Biochemist: The site on this target, an Immunity 22 family protein from Bacillota, features a phenylalanine on a helix, flanked by acidic residues. The binder is a nanobody.

The target sequence is: MEKEGVVSLWLGNMESEDFLEDYFSIKYTDDGDSIPSPFIKDFHICMYDIDEDFIEKEFYLKRSDNLEALLTGCSYEEVVIPQMKRFASNTLEMKYNTIIMIYNYEYSGEITNKNENLYEMKYIGAVSYK

The starting nanobody is: QVQLQESGGGLVQAGGSLRLSCAASGSTELIFLMGWYRQAPGKEREFVAAILDSGSTYYADSVKGRFTISRDNAKNTVYLQMNSLKPEDTAVYYCAVALFTDPSYTYWGQGTQVTVSS

Co-folded model of the target and the binder:
């Protein structure tokens, strides 16, 4: 749901940056209707609850299990990183090469993991950044 | 929303080549990923190769340098060119498709047998 001052975090593994770009691609039907990105479809996100300008995503060539390292450079990092470390361990259970963050949104869907051959995604949680 | 028809399997001697084809029909403009998987007797189905809507290609380590995946968008067909075939490549090969509308759901072909004799 839309929620001012909250950021939702996903971590994942992608085969490449091009895969991540395709994972966020919008497609159009022959009738001209838009189809939400595979990411939005995978997690059943309602487009009315998010603003695409508040989506941040990053792909890393090397996987890391260091949460702070993965989040370095994100918006409001001085607040977000400490909050995420308090919410989740700074050393993660596995290594990731992809982050996705949606600002002003609290994810409440039942789907927390997607494990496919060419990608995986895990919803980590939401924290306050304001 | 997608129907898949595979062809090109058969018997070949080690060192030989085969070309598999998979024609897709239905909602082909919505294809996110097309690929090939294989299953040898007594083993789990394993990834072989994939090509994304962007044109990016991916290969299992066991086939890199020997297999090439390609796509003919005009025919909505994906190809797997298999060169330098080995007996361990013997398997049923499955075409696989995922759509943008439900990217976690895989459409599978019926499979085509590839047998590589020594």
């Amino acid at each position: 749901m839309e929620k001012e001052g909250v950021v939702s975090l996903w971590l994942g593994n992608m085969e490449s940056e091009d895969f991540l770009e395709d994972y966020f691609s919008i497609k159009y039907t022959d009738d001209g209707d838009s189809i939400p990105s595979p990411f939005i479809k995978d997690f059943h996100i309602c487009m009315y609850d998010i603003d695409e300008d508040f989506i941040e995503k990053e792909f890393y060539l090397k996987r890391s299990d260091n949460l702070e390292a993965l989040l370095t450079g994100c918006s409001y990092e001085e607040v977000v990183i400490p909050q995420m470390k308090r919410f989740a361990s700074n050393t993660l259970e596995m290594k990731y090469n992809t982050i996705i963050m949606i600002y002003n949104y609290e994810y409440s869907g039942e789907i927390t993991n997607k494990n496919e051959n060419l990608y995986e995604m895990k919803y980590i949680g939401a924290v306050s950044y304001k | 929303q997608v129907q898949l028809q595979e062809s090109g399997g058969g018997l070949v001697q080690a060192g030989g080549s085969l070309r598999l084809s998979c024609a897709a029909s239905g909602s082909t403009e919505l294809i996110f990923l097309m690929g090939w998987y294989r299953q040898a007797p007594g083993k789990e189905r394993e990834f072989v190769a994939a090509i994304l809507d962007s044109g990016s290609t991916y290969y299992a380590d066991s086939v890199k340098g020997r297999f090439t995946i390609s796509r003919d968008n005009a025919k909505n067909t994906v190809y797997l060119q298999m060169n330098s075939l080995k007996p361990e490549d013997t398997a049923v090969y499955y075409c696989a498709v995922a759509l943008f509308t439900d990217p976690s759901y895989t459409y599978w072909g019926q499979g085509t047998q590839v047998t590589v004799s020594s």

Structural biologist: That is target F19, numbering sequentially along each chain rather than by an antibody scheme. All structures here are models, and every verdict on binding is a prediction from a computed interface score, not a measurement.

Biochemist: Each step is compared with the best design so far, the baseline. What about L to F at position 33, in CDR1, where the leucine rests against target L118?

Structural biologist: The mutation is predicted to be neutral and is not kept. Phenylalanine meets the same L118, so extra bulk apparently adds little.

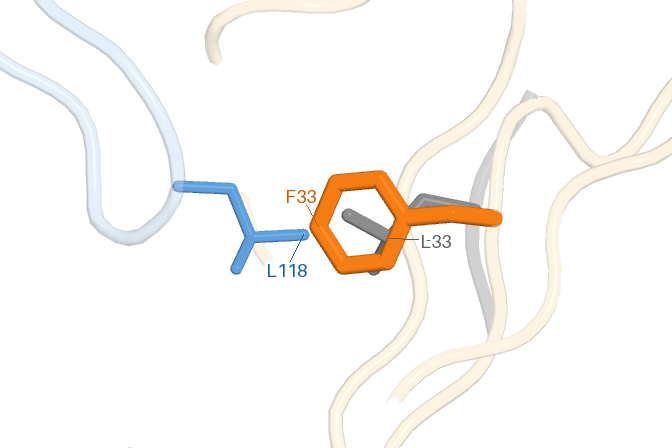
L to F at position 33 beside target L118, with the old side chain gray, the new one orange and target residues blue. These views use one predicted model apiece and draw its polar contacts as dashes; the description keeps to bonds found in a majority of the models.

Biochemist: Next door, binder F32 lies against target F19, D22 and P38. What does F to A at position 32 do?

Structural biologist: It ranks lower, and the binder has no reliable placement. A methyl group probably cannot fill the space the ring occupies between those helical residues.

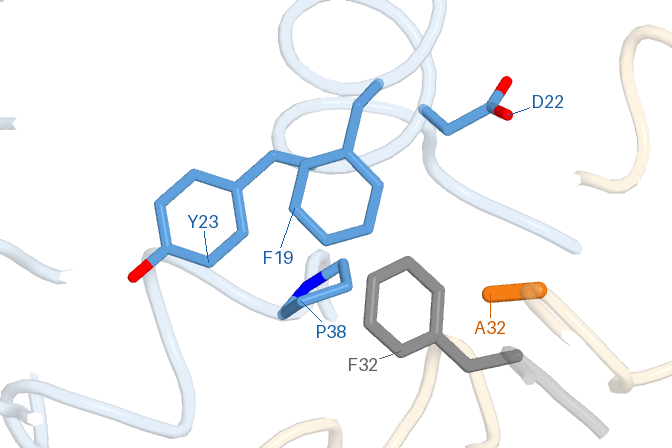
F to A at position 32, with target F19, D22, Y23 and P38.

Biochemist: In CDR2, D53 forms a salt bridge with target K27. And D to S at position 53?

Structural biologist: That is inferior by the score, so the aspartate stays. The docking becomes uncertain, plausibly because serine has no charge to pair with the lysine.

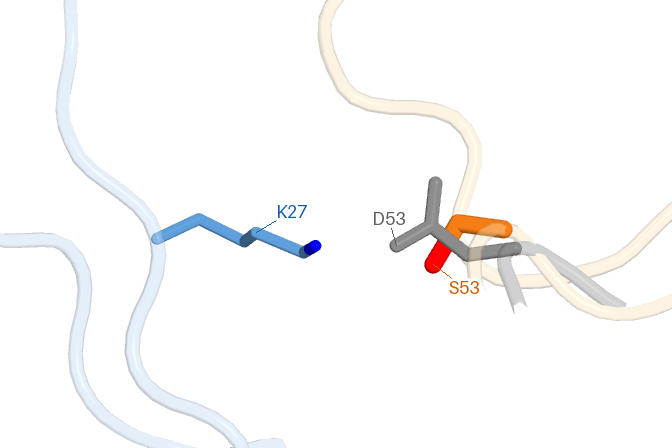
D to S at position 53, with target K27.

Biochemist: What about F to W at position 32, again replacing the ring that meets target F19, D22 and P38?

Structural biologist: It ranks far higher and becomes the baseline. Tryptophan keeps target F19 and P38, gives up D22, and reaches Y23 and Y119, while binder L33 eases away from target L118. The larger ring likely fills this aromatic hollow more completely.

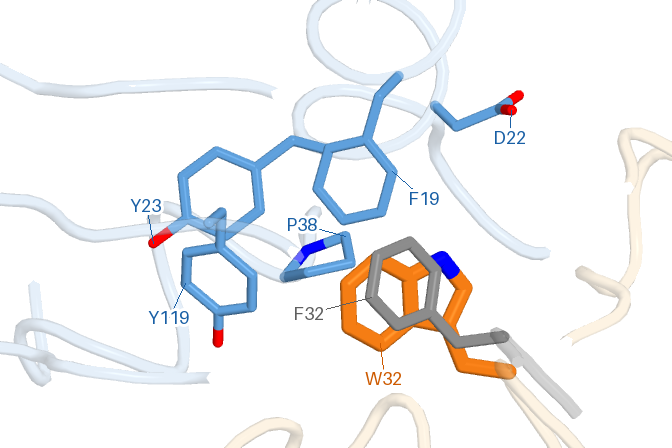
F to W at position 32, with target F19, D22, Y23, P38 and Y119.

Biochemist: In CDR3, T101 only grazes target I35 and K41. How does T to R at position 101 fare?

Structural biologist: It is predicted to be strongly deleterious. Arginine merely brushes target K41, and binder P103 loses target D42. A long, positive side chain near a lysine may unsettle the loop.

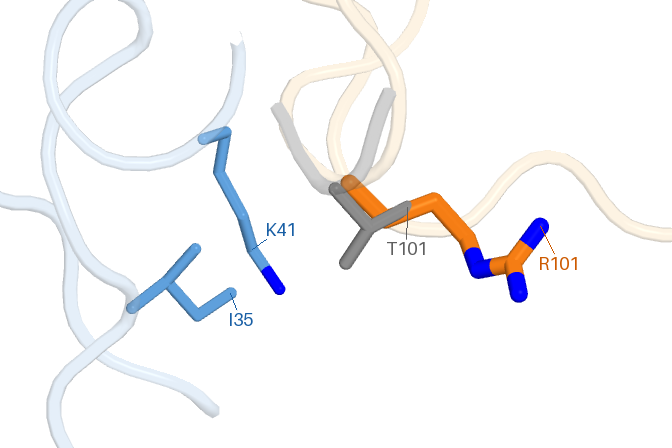
T to R at position 101, with target I35 and K41.

Biochemist: Binder E29, in CDR1, touches target T29 and hydrogen-bonds to the backbone of target D30, close to that residue's like charge. What of E to T at position 29?

Structural biologist: The design ranks lower. The threonine makes no lasting contact. Binder L33 regains target L118 and binder Y58 bonds to target S16, but binder P103 leaves target D42. Perhaps the glutamate's contacts outweigh its repulsion.

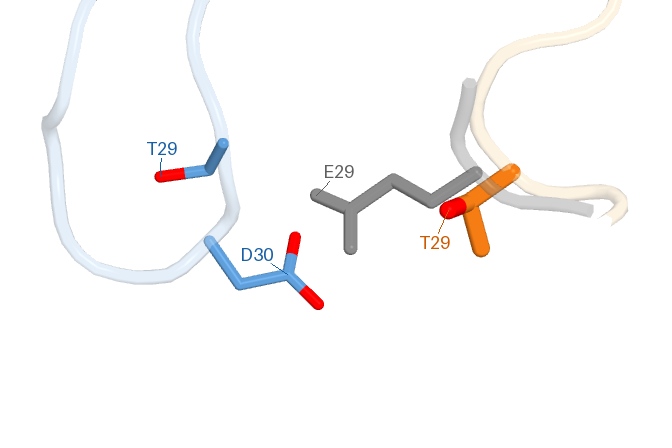
E to T at position 29, with target T29 and D30.

Biochemist: S104, in CDR3, hydrogen-bonds to target D42 and K114 and nestles against the latter. Then S to R at position 104?

Structural biologist: Far inferior by the score, with no trustworthy binding mode. Arginine could in principle pair with D42, but it probably crowds this spot and repels K114.

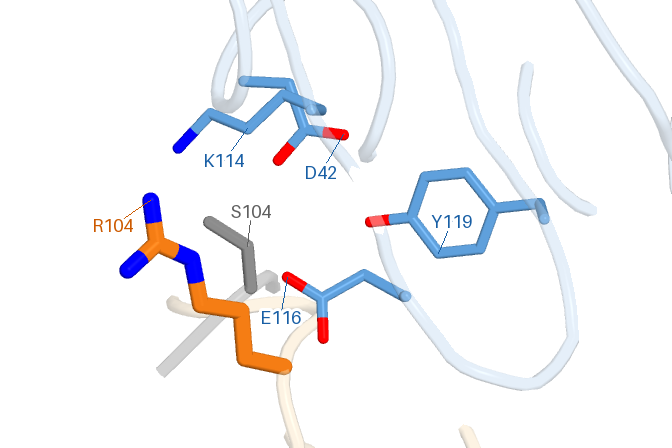
S to R at position 104, with target D42, K114, E116 and Y119.

Biochemist: Now L to K at position 33 together with Y to K at position 58. The leucine skims target L118, and the CDR2 tyrosine covers target E15, F19 and L118.

Structural biologist: The pair ranks much lower, and the model cannot place the binder with confidence. Despite the acids nearby, lysines may suit the greasy F19 and L118 poorly. Neither mutation can be blamed individually.

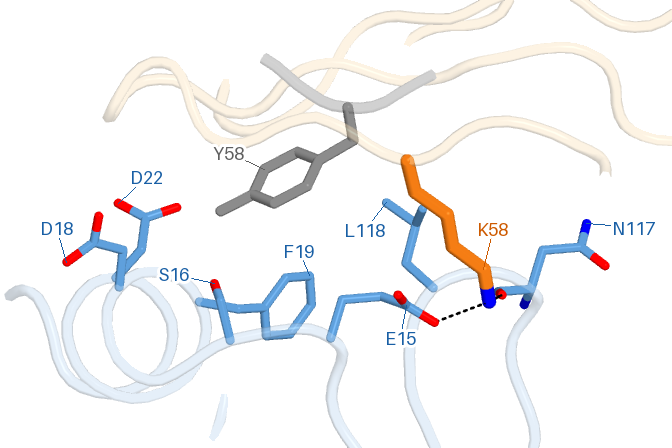
Y to K at position 58, with target E15, S16, D18, F19, D22, N117 and L118.

Biochemist: What about W to Y at position 32 with F to V at position 100? Binder W32 contacts target F19, Y23, P38 and Y119, while F100, in CDR3, leans on target K27 and P38.

Structural biologist: Together they are predicted to be highly deleterious, and no convincing complex emerges. Both side chains shrink, which may leave P38 poorly covered, though their effects cannot be separated.

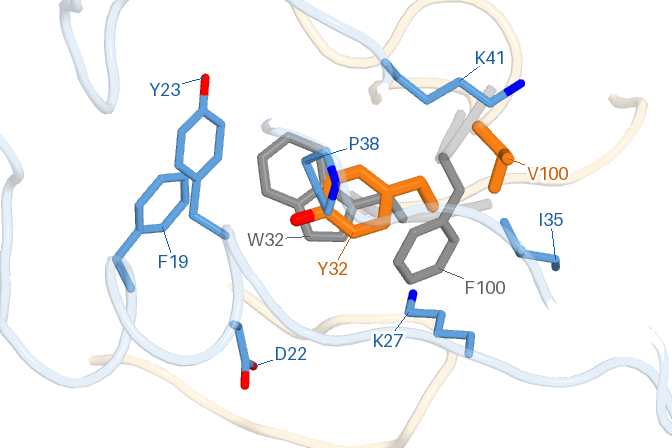
W to Y at position 32 and F to V at position 100, with target F19, D22, Y23, K27, I35, P38 and K41.

Biochemist: L52, in CDR2, sits against target F19 and D22. How does L to K at position 52 compare?

Structural biologist: It ranks far below the baseline, and its orientation is unresolved. Burying a charge against F19 presumably costs more than pairing with D22 could repay.

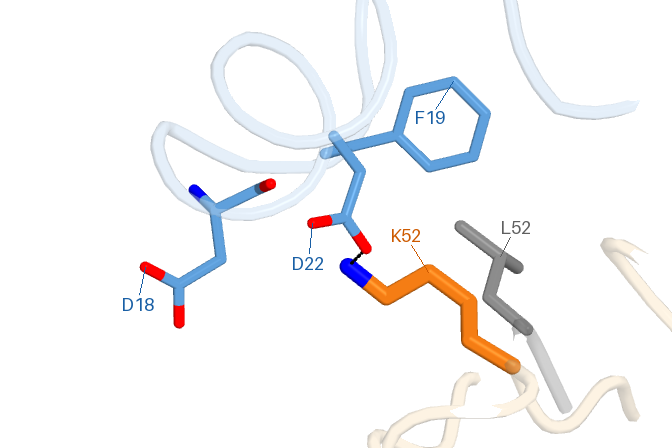
L to K at position 52, with target D18, F19 and D22.

Biochemist: Consider F to Y at position 100 plus T to Y at position 106. Binder F100 meets target K27 and P38, and T106, also in CDR3, has no consistent contact.

Structural biologist: This design is superior by the score, and both mutations carry forward. Y100 keeps the same partners, and Y106 lightly touches target E116. Framework F47 gains target N117, and binder Y58 bonds to target S16. The binder may settle better against these loops, but this step cannot credit either mutation alone.

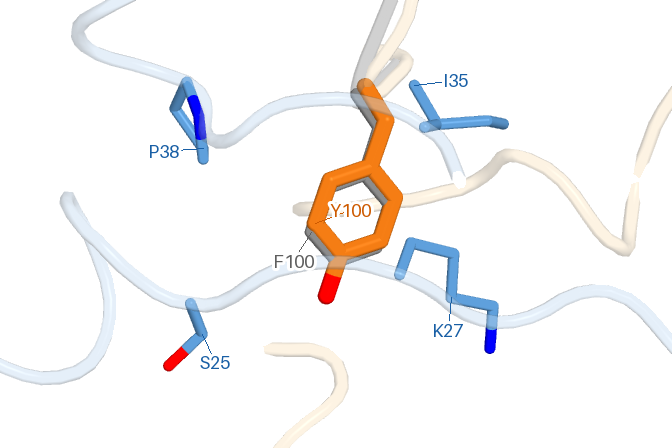
F to Y at position 100, with target S25, K27, I35 and P38.

Biochemist: Binder Y58 now covers target E15, F19 and L118, and hydrogen-bonds to S16 and the F19 backbone. What follows from Y to Q at position 58?

Structural biologist: A much lower rank. Of those contacts, glutamine keeps only the packing against F19. Binder L33, S56 and Y106 pick up target L118, D18 and N117 respectively, but binder F47 loses N117 and S56 loses its bond to target D22. Glutamine seems unable to replace a broad ring with a hydroxyl tip.

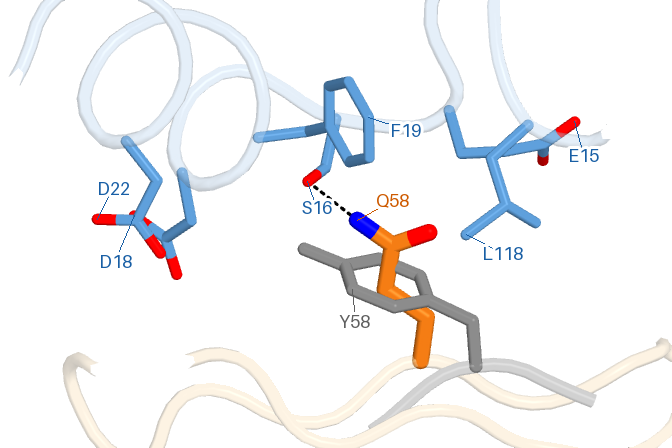
Y to Q at position 58, with target E15, S16, D18, F19, D22 and L118.

Biochemist: And the reversal, Y to F at position 100, where the tyrosine lies along target K27 and P38?

Structural biologist: The two rank about level, so Y100 stays. Phenylalanine holds both partners and adds target I35, while binder P103 loses target D42. The hydroxyl looks dispensable, which points to Y106 as the source of the earlier gain, though its faint contact hardly explains it.

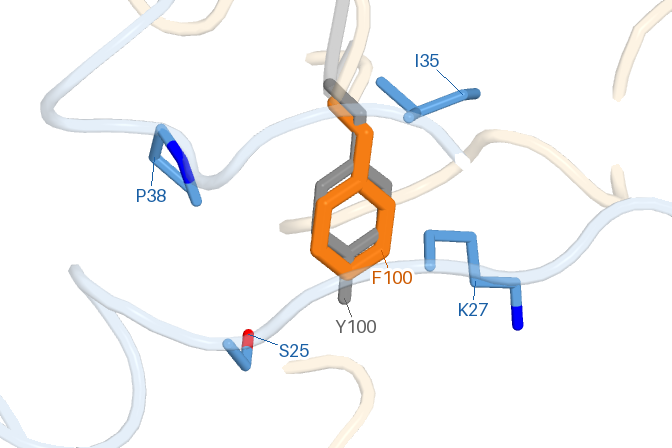
Y to F at position 100, with target S25, K27, I35 and P38.

Biochemist: S56, in CDR2, hydrogen-bonds to target D22. What about S to N at position 56?

Structural biologist: It is predicted to be beneficial and joins the baseline. Asparagine bonds to the same D22. A longer donor may reach the carboxylate more comfortably, but the contacts themselves show no difference.

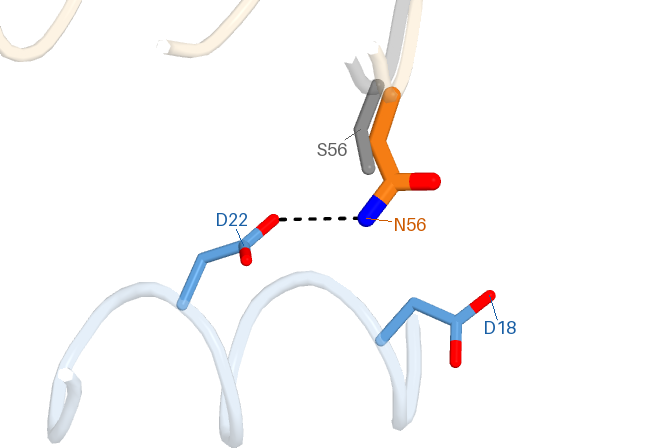
S to N at position 56, with target D18 and D22.

Biochemist: In this baseline, binder T101 rests on target I35. What does T to D at position 101 bring?

Structural biologist: No real change by the score, so threonine remains. Aspartate only skims target I35 and K41. A negative charge near that lysine may offset the looser packing.

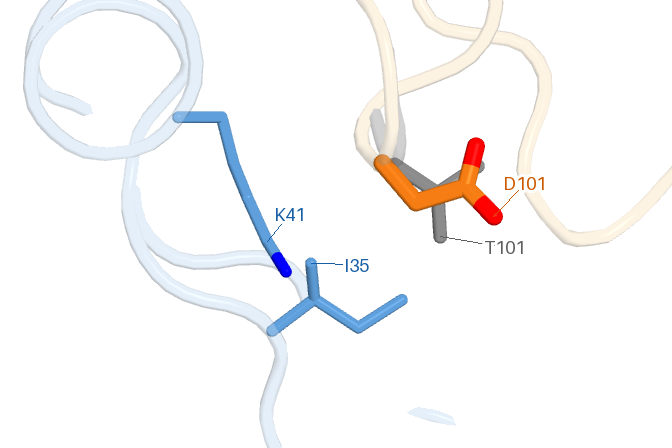
T to D at position 101, with target I35 and K41.

Biochemist: And T to V at position 101, replacing that same threonine against target I35?

Structural biologist: It ranks lower. Valine loses I35 and just brushes target K41, and binder P103 slips off target D42. Since valine resembles threonine in shape, and aspartate is tolerated while arginine is not, the position seems to prefer a short polar group.

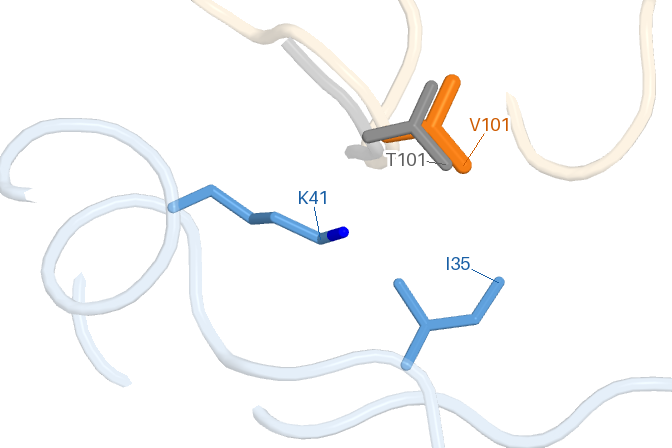
T to V at position 101, with target I35 and K41.

Biochemist: Binder N56 has its hydrogen bond to target D22. How does N to H at position 56 do?

Structural biologist: The prediction is neutral, and asparagine is retained. Histidine preserves the bond and also touches target D18. Either donor appears to serve.

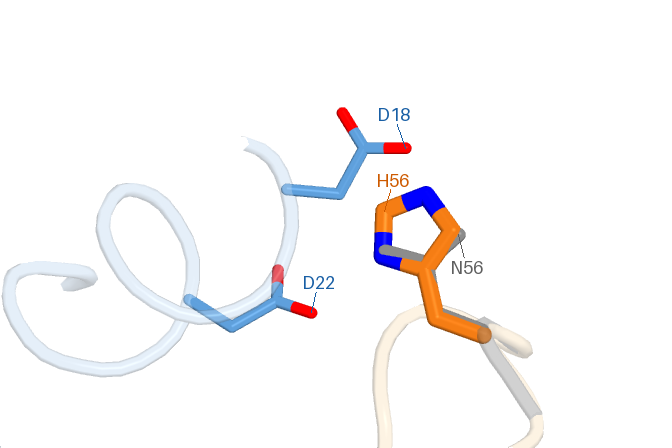
N to H at position 56, with target D18 and D22.

Biochemist: What about Y to V at position 58? The tyrosine still spans target E15, F19 and L118, bonding to S16 and the F19 backbone.

Structural biologist: It is inferior by the score. Valine retains only E15. Binder N56 gains target D18 and binder S104 trades its bond to target Y119 for one to E116, while binder F47 and T101 lose target N117 and I35. As with glutamine, the tyrosine's combination of packing and hydrogen bonding is probably missed.

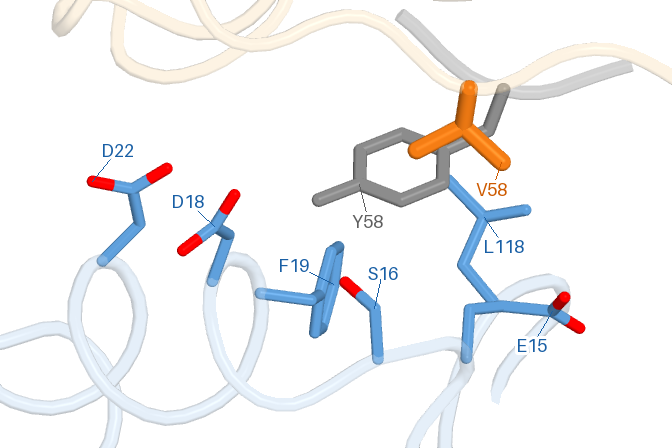
Y to V at position 58, with target E15, S16, D18, F19, D22 and L118.

Biochemist: Which design comes out best overall?

Structural biologist: The one carrying W32, N56, Y100 and Y106. It ranks far higher than the start, with a confidently predicted interface.

Its sequence is: QVQLQESGGGLVQAGGSLRLSCAASGSTELIWLMGWYRQAPGKEREFVAAILDSGNTYYADSVKGRFTISRDNAKNTVYLQMNSLKPEDTAVYYCAVALYTDPSYYYWGQGTQVTVSS

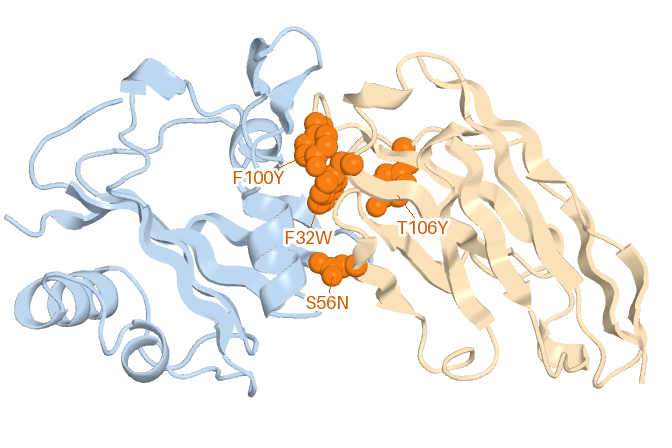
The final complex, with the target pale blue, the binder pale orange and side chains that differ from the start as orange spheres.

Biochemist: So what does this target want from a binder?

Structural biologist: The predictions favor a hydrophobic core around target F19 and P38: tryptophan at binder position 32, leucine at 52, tyrosine at 58, and either phenylalanine or tyrosine at 100. Tyrosine at 106 probably helps too. In the model, binder L30 meets target I35, P103 meets target P38, K41 and D42, and framework Y37 and F47 hold the target's N117 loop, though these positions are untested.

Around that core, they favor aspartate at binder position 53 for target K27, asparagine or histidine at 56 joining S54 on target D22, serine at 104 between target D42 and K114, threonine or aspartate at 101, and glutamate over threonine at 29. They argue against shrinking the rings at 32 and 58, and against adding lysine or arginine at this interface. Acidic as the site is, every design that introduces one ranks far lower.